# Tuning an antibody Fv against a Lachnospiraceae HTH-like domain-containing protein

The target, an HTH-like domain-containing protein from Lachnospiraceae: MEEVFAELHNAYTNLAEGQKSCMICLVSIRNARQIIDSGINLRELLEYSQVPLHYRKEVSLGLNLSKYVKEK

The starting antibody Fv: VH: QVQLQESGPGLVKPSETLSLTCTVSGFFIDRSTFSWIRQPPGKGLEWIGYIYYDGNTNFHSPLKSRVTISVDTSKNQFSLKLSSVTAADTAVYYCAKLFRAYEEKGPPVNAFAYWGQGTLVTVSS VL: DIQMTQSPSSLSASVGDRVTITCRASENIGKYFAWYQQKQGKAPKLLLYAVSELYDGVPSRFSGSGSGTDYTLTISSLQPEDFATYFCQHIDDNTATFGQGTKLEIK

Co-folded model of the target and the binder:
Amino acid sequence: MEEVFAELHNAYTNLAEGQKSCMICLVSIRNARQIIDSGINLRELLEYSQVPLHYRKEVSLGLNLSKYVKEK
Amino acid sequence: QVQLQESGPGLVKPSETLSLTCTVSGFFIDRSTFSWIRQPPGKGLEWIGYIYYDGNTNFHSPLKSRVTISVDTSKNQFSLKLSSVTAADTAVYYCAKLFRAYEEKGPPVNAFAYWGQGTLVTVSS
Amino acid sequence: DIQMTQSPSSLSASVGDRVTITCRASENIGKYFAWYQQKQGKAPKLLLYAVSELYDGVPSRFSGSGSGTDYTLTISSLQPEDFATYFCQHIDDNTATFGQGTKLEIK
Repeated sequence: MEEVFAELHNAYTNLAEGQKSCMICLVSIRNARQIIDSGINLRELLEYSQVPLHYRKEVSLGLNLSKYVKEK
Repeated sequence: QVQLQESGPGLVKPSETLSLTCTVSGFFIDRSTFSWIRQPPGKGLEWIGYIYYDGNTNFHSPLKSRVTISVDTSKNQFSLKLSSVTAADTAVYYCAKLFRAYEEKGPPVNAFAYWGQGTLVTVSS
Repeated sequence: DIQMTQSPSSLSASVGDRVTITCRASENIGKYFAWYQQKQGKAPKLLLYAVSELYDGVPSRFSGSGSGTDYTLTISSLQPEDFATYFCQHIDDNTATFGQGTKLEIK
């Protein structure tokens, strides 16, 4: 899980405003199995990643999309 | 998933040290801030202190000289010690995990989102 | 030291009533403010954080407002399960201070 926290943090801190939502969603698709299997609350996921809580919807969307899509 | 459970003696003699342990599951303890909060019977809530993930502490000023909070990450536990107790220290003691919500600007906002069920400690001869 | 003063200390109301509880801080605390509900014999539960943000699973009939020193919890249509004691709180990374509580009783 430490790598997931780091990926989310990097997506938030290293990208321009218009790209953060998309990349946070993509990171969530990429790591969906690990996030779901951990049972972590998404609120805690964002707290531990030091990502603003309002990105919870992008994470949730990514986890839902992971049932249908993969990262290229 | 996320659970906190208080344990320790329910009866402590005056002038002795009250000692409680909180066992934590479902958290990344090395990324979490924890707290002790107490409630005298029929009265309000009193915050006792924080223990931060780096091991630093901060305490309610009136209690500071009598309070120690410590963490044992290998056991997923943190503890409260309150020295020189009197009848005024009779209360239900709760352990809690601080929820921190980061924002785009400014300090995080906080709340106690997770609580143990509480344990009554009576100070009596 | 920040002090939190709730009003009223107790309140009687009927199912379906609109209920308002107020909290005053001794100084400007901005958004570093939360509301809790506590049923007799149980641990408190978080209702709202950052003044107006509803915590997960909390019904939308609960709402919060305020700024500076004056804050309000509103229950738009009281339900039987809402009879409890309510606490306001100043809370930040350094300290926390609860109000003295407001007991909401069935009329």

Numbering is sequential along each chain. Antibody residues are marked VH or VL, and unmarked residues are the target's. All structures and binding outcomes here are computed predictions, not measurements.

The site is largely helical. At the start, CDR-H1 covers a hydrophobic patch around Phe5 and Tyr48, CDR-H3 runs from Glu44 and Glu47 to Tyr12, His54 and Tyr55, and CDR-L2 faces Arg43 and Arg56. Each trial mutates the baseline, the best design so far.

1. Will VH Leu98→Asn + VH Phe99→Val + VL Asp56→Glu let the binder engage the target more strongly? Yes, more strongly, by prediction. In CDR-H3, VH Val99 still rests against Arg43, and VH position 98 still only grazes Glu47. VL Glu56 keeps a salt bridge to Arg43 but drops the one to Arg56. The contacts do not explain the gain. All three mutations enter the baseline.

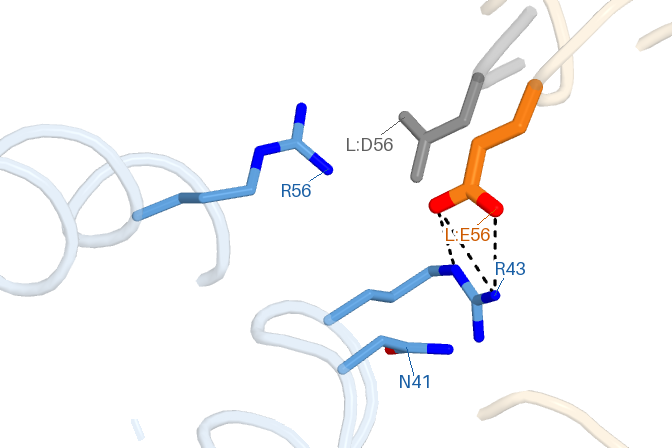
VL Asp56→Glu near Asn41, Arg43 and Arg56, with the old side chain gray, the new one orange and target residues blue. Each close-up shows one of several predicted models, with close polar atoms joined by dashes; the discussion ignores those that don't recur across predictions.

2. Does the VL Tyr49→Phe variant still hold onto the target as well as before? Yes, and it is predicted to hold even better. The baseline's framework tyrosine only brushes Leu53, whereas phenylalanine packs against both Arg43 and Leu53, perhaps fitting better without the hydroxyl. VL Glu53 also gains a salt bridge to Arg56. The mutation is kept.

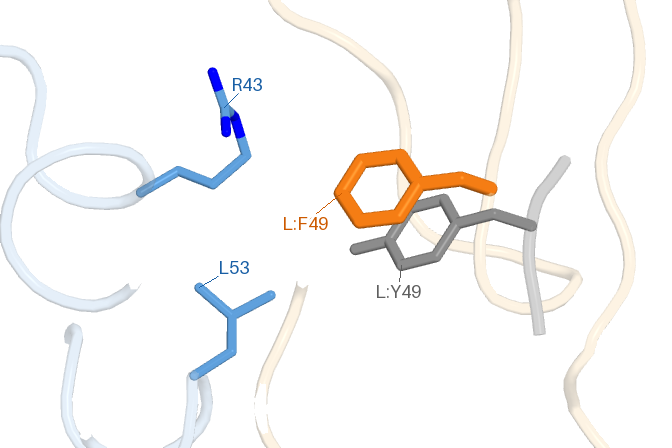
VL Tyr49→Phe beside Arg43 and Leu53.

3. How is binding affected by VH Tyr102→Gln? Very negatively, in the prediction. This CDR-H3 tyrosine lies against Glu47 and Gln50 and shares a backbone hydrogen bond with Leu53. Glutamine touches Gln50, Val51 and Pro52 but loses that bond, suggesting that the ring positions the loop.

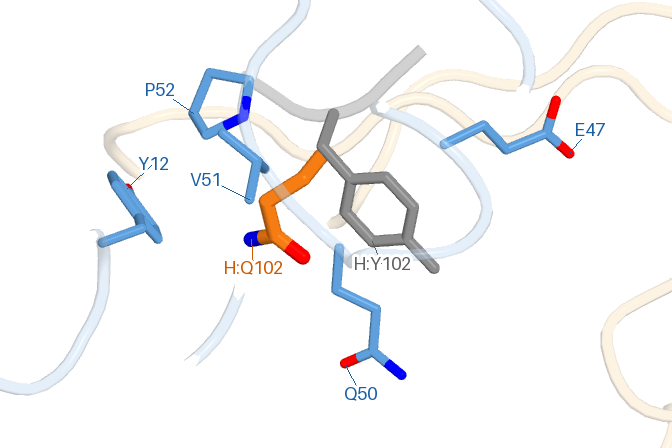
VH Tyr102→Gln with Glu47, Gln50, Val51 and Pro52.

4. Does VH Ser32→Ile + VH Tyr114→Asp favour or disfavour binding? It favours predicted binding. In CDR-H1, isoleucine packs against Tyr48, which serine hardly reaches. VH position 114 gives up its hydrogen bond to Glu44, which now pairs with VH Lys97. Either the added hydrophobic contact or the new charge pair could be responsible. Both mutations carry forward.

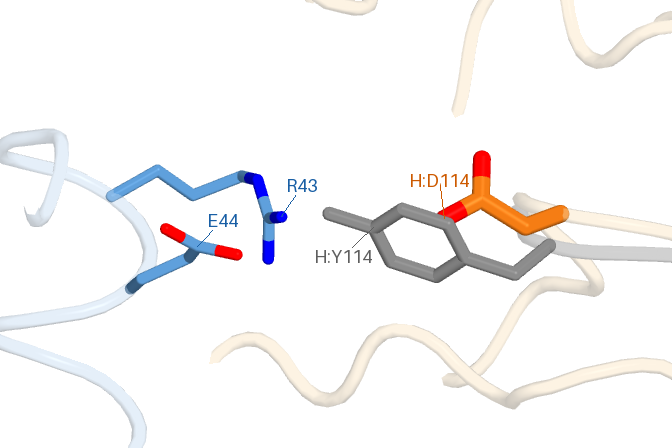
VH Tyr114→Asp near Arg43 and Glu44.

5. Will VH Arg31→Leu + VH Ala101→Leu + VL Tyr55→Arg strengthen engagement? No, predicted binding is far weaker, and the variant cannot be placed reliably. In the baseline, VH Arg31 pairs with Glu2, lies against Phe5 and Tyr48, and hydrogen-bonds to the Tyr48 backbone. Leucine cannot supply those polar bonds, though the two mutations at lightly contacting positions may also matter.

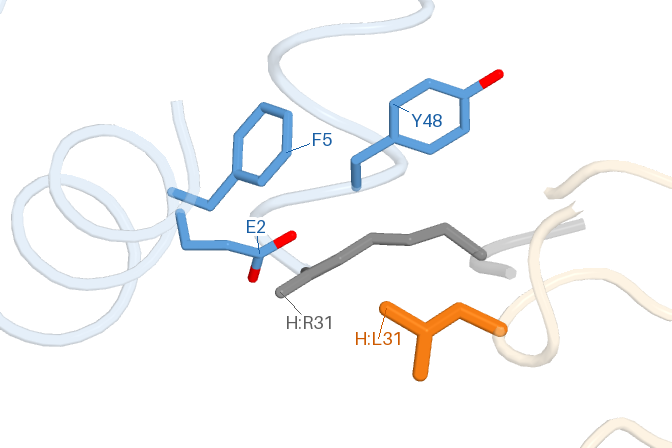
VH Arg31→Leu, overlaid on the baseline pose, with Glu2, Phe5 and Tyr48.

6. Does the VH Glu104→Tyr variant hold on as well as the baseline? No, it is predicted to hold far less well, with no dependable binding geometry. This CDR-H3 glutamate hydrogen-bonds to Tyr12, His54 and Tyr55. A bulky ring probably cannot reproduce that network, even though it removes a negative charge near Glu17.

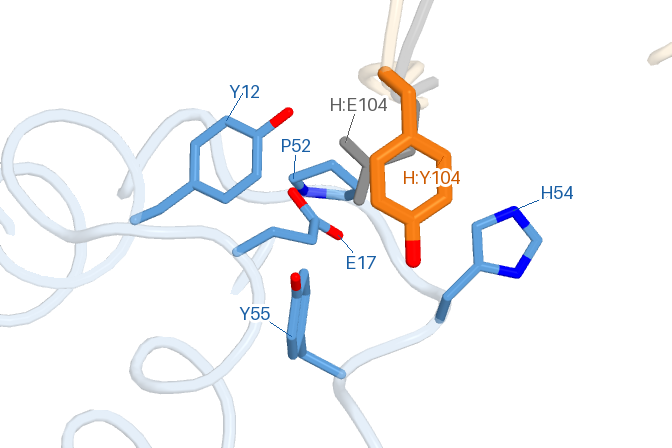
VH Glu104→Tyr among Tyr12, Glu17, His54 and Tyr55.

7. How does binding respond to VH Arg31→Asn + VL Glu53→Asp + VL Tyr55→Gly? Predicted binding falls sharply, and the pose is uncertain. The shorter side chains plausibly forfeit the salt bridges from VH Arg31 to Glu2 and from VL Glu53 to Arg56, while glycine may loosen CDR-L2.

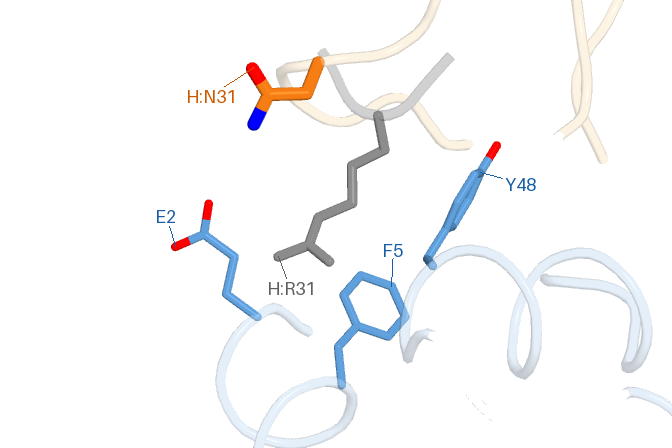
VH Arg31→Asn with Glu2, Phe5 and Tyr48.

8. Is VH Arg100→Leu + VL Glu53→Leu + VL Tyr55→Asn favourable or unfavourable for binding? It is computed to be strongly unfavourable. VH Arg100 normally lies against Glu47, and leucine cannot replace the charge that VL Glu53 offers Arg56. With no trustworthy structure for the variant, the cause stays open.

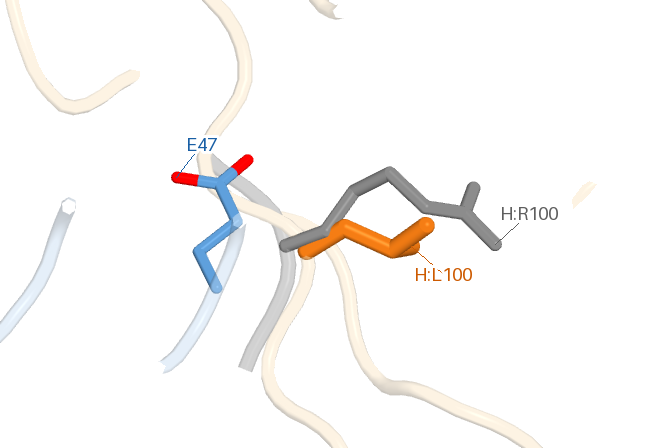
VH Arg100→Leu beside Glu47.

9. Will VH Val99→Tyr + VH Glu103→Pro + VL Glu56→Asp make the binder engage more strongly? No, far less strongly, by prediction. Tyrosine adds contact with Glu47, but VL Asp56 trades Asn41 and Arg43 for Arg56, and VH Lys97 switches from Glu44 to Glu47. Proline scarcely meets the target, though it may constrain CDR-H3.

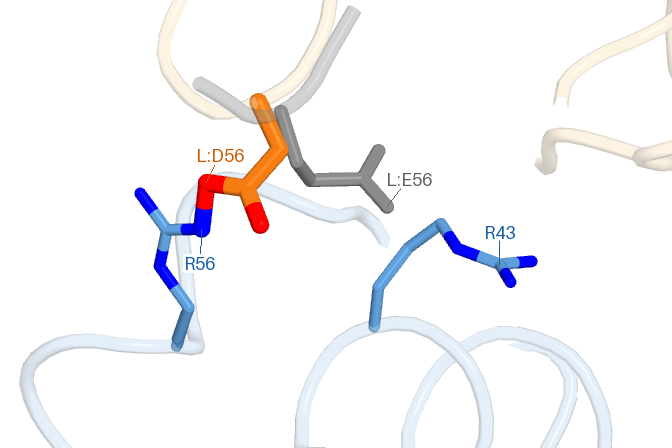
VL Glu56→Asp with Arg43 and Arg56, the baseline overlaid on the new pose.

10. Does the VH Val99→Tyr + VH Ala111→Ser variant keep its hold? No, it holds less well in the model. Tyrosine again reaches both Arg43 and Glu47, while VH Lys97 leaves Glu44 and VL Phe49 leaves Arg43. VH position 111 makes no lasting contact either way. The larger ring may crowd its neighbours, although it is not tested alone.

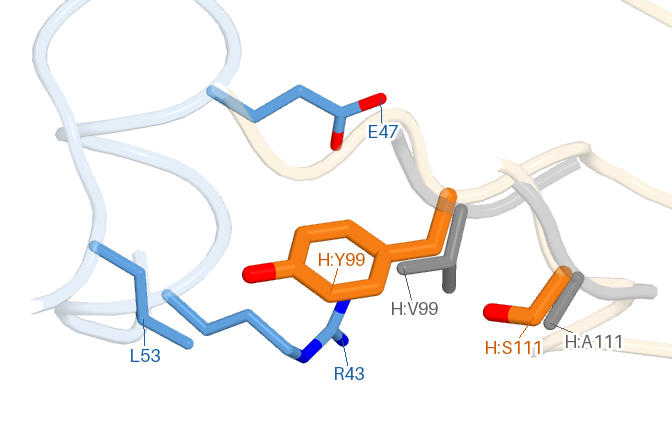
VH Val99→Tyr + VH Ala111→Ser with Arg43, Glu47 and Leu53.

11. How is binding affected by VL Glu53→Ser + VL Tyr55→Trp? The predicted effect is strongly negative. Tryptophan settles against Arg43 and Leu53, where tyrosine only skims Arg43. Serine, however, loses glutamate's contact with Leu53 and its salt bridge to Arg56. The added aromatic surface apparently fails to compensate, or is itself disruptive.

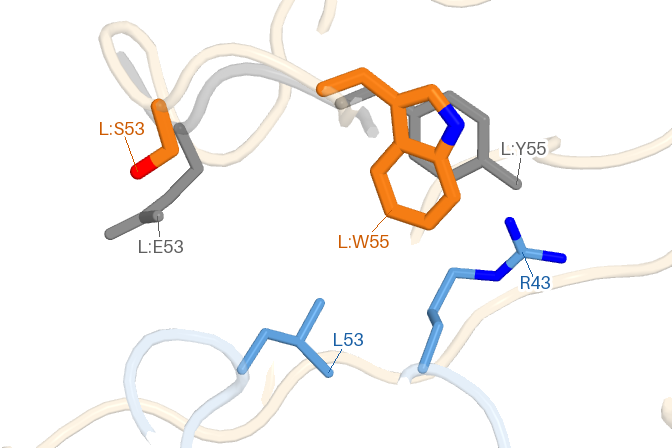
VL Glu53→Ser + VL Tyr55→Trp with Arg43 and Leu53, the baseline overlaid on the new pose.

12. Does VH Phe28→Ser + VH Glu104→Asn + VL Tyr55→Leu favour or disfavour binding? It disfavours modelled binding. Serine loses the CDR-H1 ring's contacts with Met1, Phe5, Ile40 and Tyr48. Asparagine keeps hydrogen bonds to Tyr12 and His54 but not Tyr55, and leucine remains marginal beside Arg43. Lost packing and lost hydrogen bonding may both contribute.

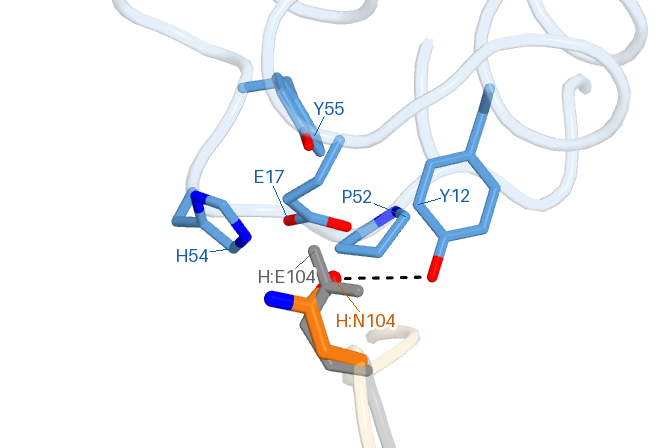
VH Glu104→Asn among Tyr12, Pro52, His54 and Tyr55.

13. Will VH Ile32→Leu + VH Arg100→Ile + VL Tyr55→Pro tighten engagement? No, it is expected to be much weaker. Both VH positions retain their contacts, with Tyr48 and Glu47 respectively. Proline sits clear of the target, and its neighbour VL Glu56 loses Arg43, hinting at a distorted CDR-L2.

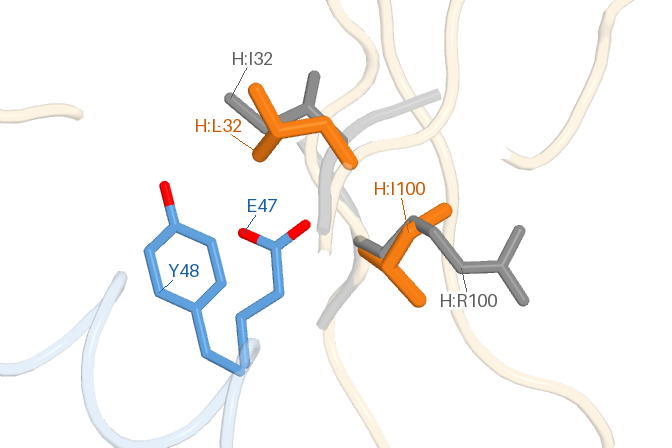
VH Ile32→Leu + VH Arg100→Ile with Glu47 and Tyr48.

14. Does the VH Phe28→Met + VH Arg100→Tyr variant hold on as well as before? No, its predicted hold is far poorer. Tyrosine preserves the contacts with Glu47, but methionine leaves the hydrophobic patch and the pose shifts. A flexible chain may be a poor substitute for the flat phenylalanine ring, though either mutation could contribute.

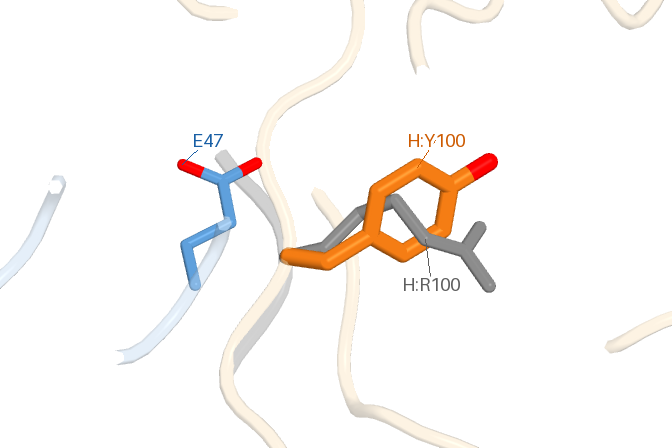
VH Arg100→Tyr beside Glu47.

15. What does VL Tyr55→His do to binding? It weakens it, in the prediction. The tyrosine's faint contact with Arg43 disappears, VL Phe49 no longer packs against Leu53, and VL Glu56 no longer packs against Arg43. The tyrosine may therefore serve mainly to support its neighbours.

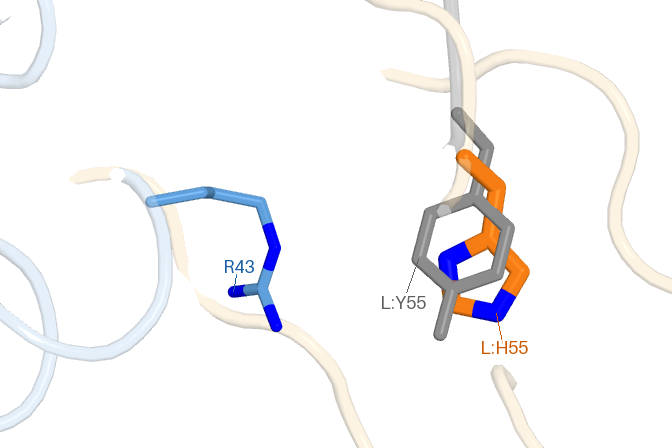
VL Tyr55→His near Arg43.

16. Does VH Glu103→Asp help or hinder binding? It greatly hinders predicted binding. Both acids merely brush Pro52, although neighbouring VH Glu104 loses its packing against His54. The contacts do not account for so large an effect.

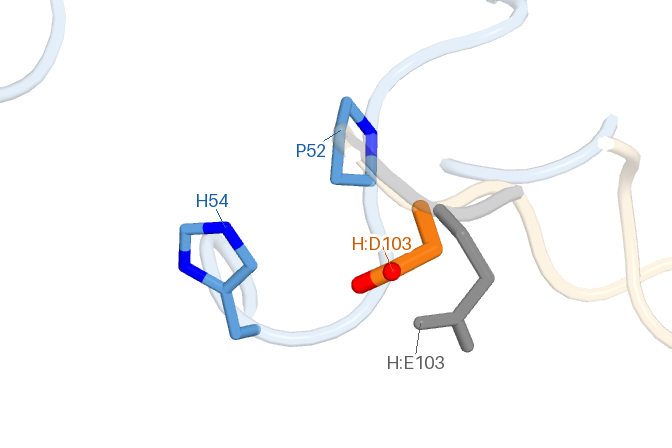
VH Glu103→Asp with Pro52 and His54.

17. Will VH Arg100→Asn + VH Ala101→Ile + VL Glu53→Arg let the binder engage more strongly? No, far less strongly, as modelled. Asparagine keeps the Glu47 contacts and isoleucine gains packing against Leu53, but VL Arg53 loses both Leu53 and Arg56. Reversing the charge near a target arginine is a plausible cause.

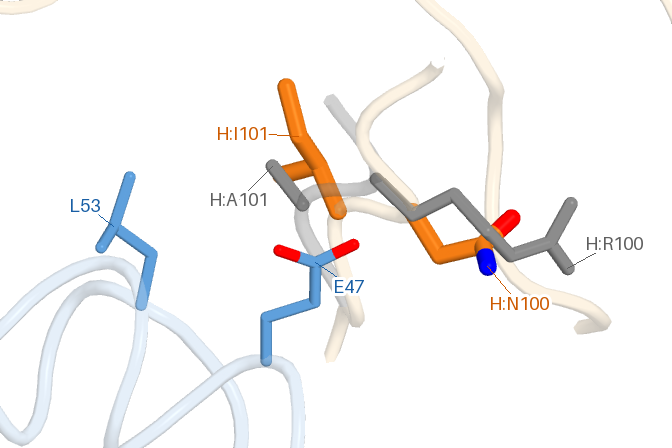
VH Arg100→Asn + VH Ala101→Ile with Glu47 and Leu53.

18. Does the VH Arg31→Ile variant still hold on as well? No, it is predicted to hold far less well. Isoleucine touches Tyr48 but loses the Glu2 salt bridge, the Phe5 contact and the backbone hydrogen bond. VH Phe28 also slips off Phe5 and Ile40, suggesting that arginine's reach and charge anchor CDR-H1.

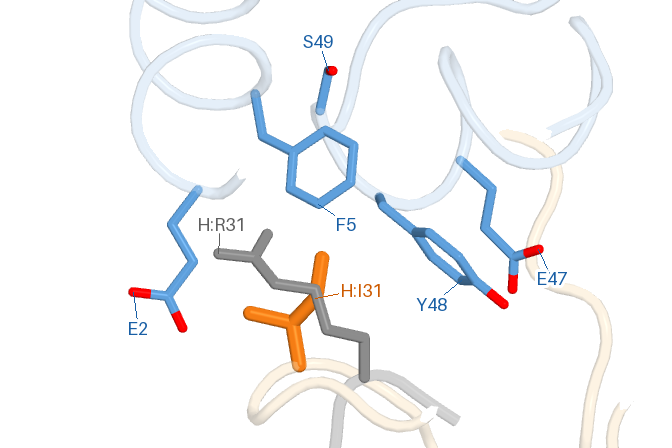
VH Arg31→Ile with Glu2, Phe5 and Tyr48.

The best design is the baseline from trial 4, predicted to bind far better than the start. It carries VH Ser32→Ile + VH Leu98→Asn + VH Phe99→Val + VH Tyr114→Asp + VL Tyr49→Phe + VL Asp56→Glu.

Its sequence: VH: QVQLQESGPGLVKPSETLSLTCTVSGFFIDRITFSWIRQPPGKGLEWIGYIYYDGNTNFHSPLKSRVTISVDTSKNQFSLKLSSVTAADTAVYYCAKNVRAYEEKGPPVNAFADWGQGTLVTVSS VL: DIQMTQSPSSLSASVGDRVTITCRASENIGKYFAWYQQKQGKAPKLLLFAVSELYEGVPSRFSGSGSGTDYTLTISSLQPEDFATYFCQHIDDNTATFGQGTKLEIK

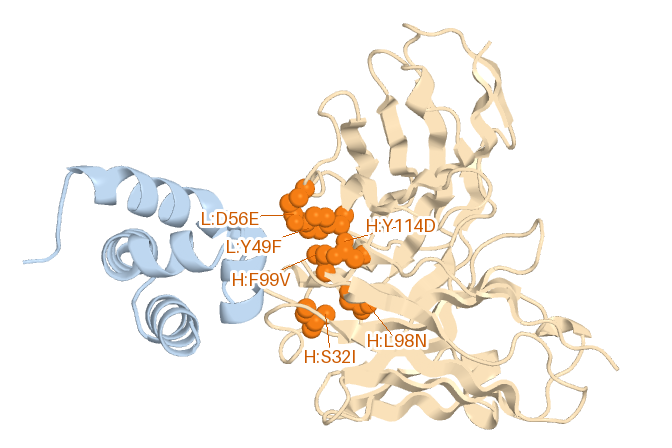
The final complex, with the target pale blue, the binder pale orange and side chains that differ from the start as orange spheres.

Against this target, single mutations give the clearest guidance. The predictions favour arginine at VH 31 to span Glu2 and Tyr48, tyrosine at VH 102 along Glu47 and Gln50, and glutamate at VH 104 to bond with Tyr12, His54 and Tyr55. They also favour phenylalanine at VL 49 against Arg43 and Leu53.

Combined mutations point less firmly to an aromatic ring at VH 28 and isoleucine at VH 32 on the hydrophobic patch, and a compact side chain at VH 99. They also suggest glutamates at VL 53 and VL 56 facing the target's arginines, with VH Lys97 paired to Glu44.

The predictions argue against trading salt bridges or hydrogen bonds for bulk. They also favour keeping VH Glu103 and VL Tyr55, which hardly meet the target yet lose predicted binding even with modest substitutions.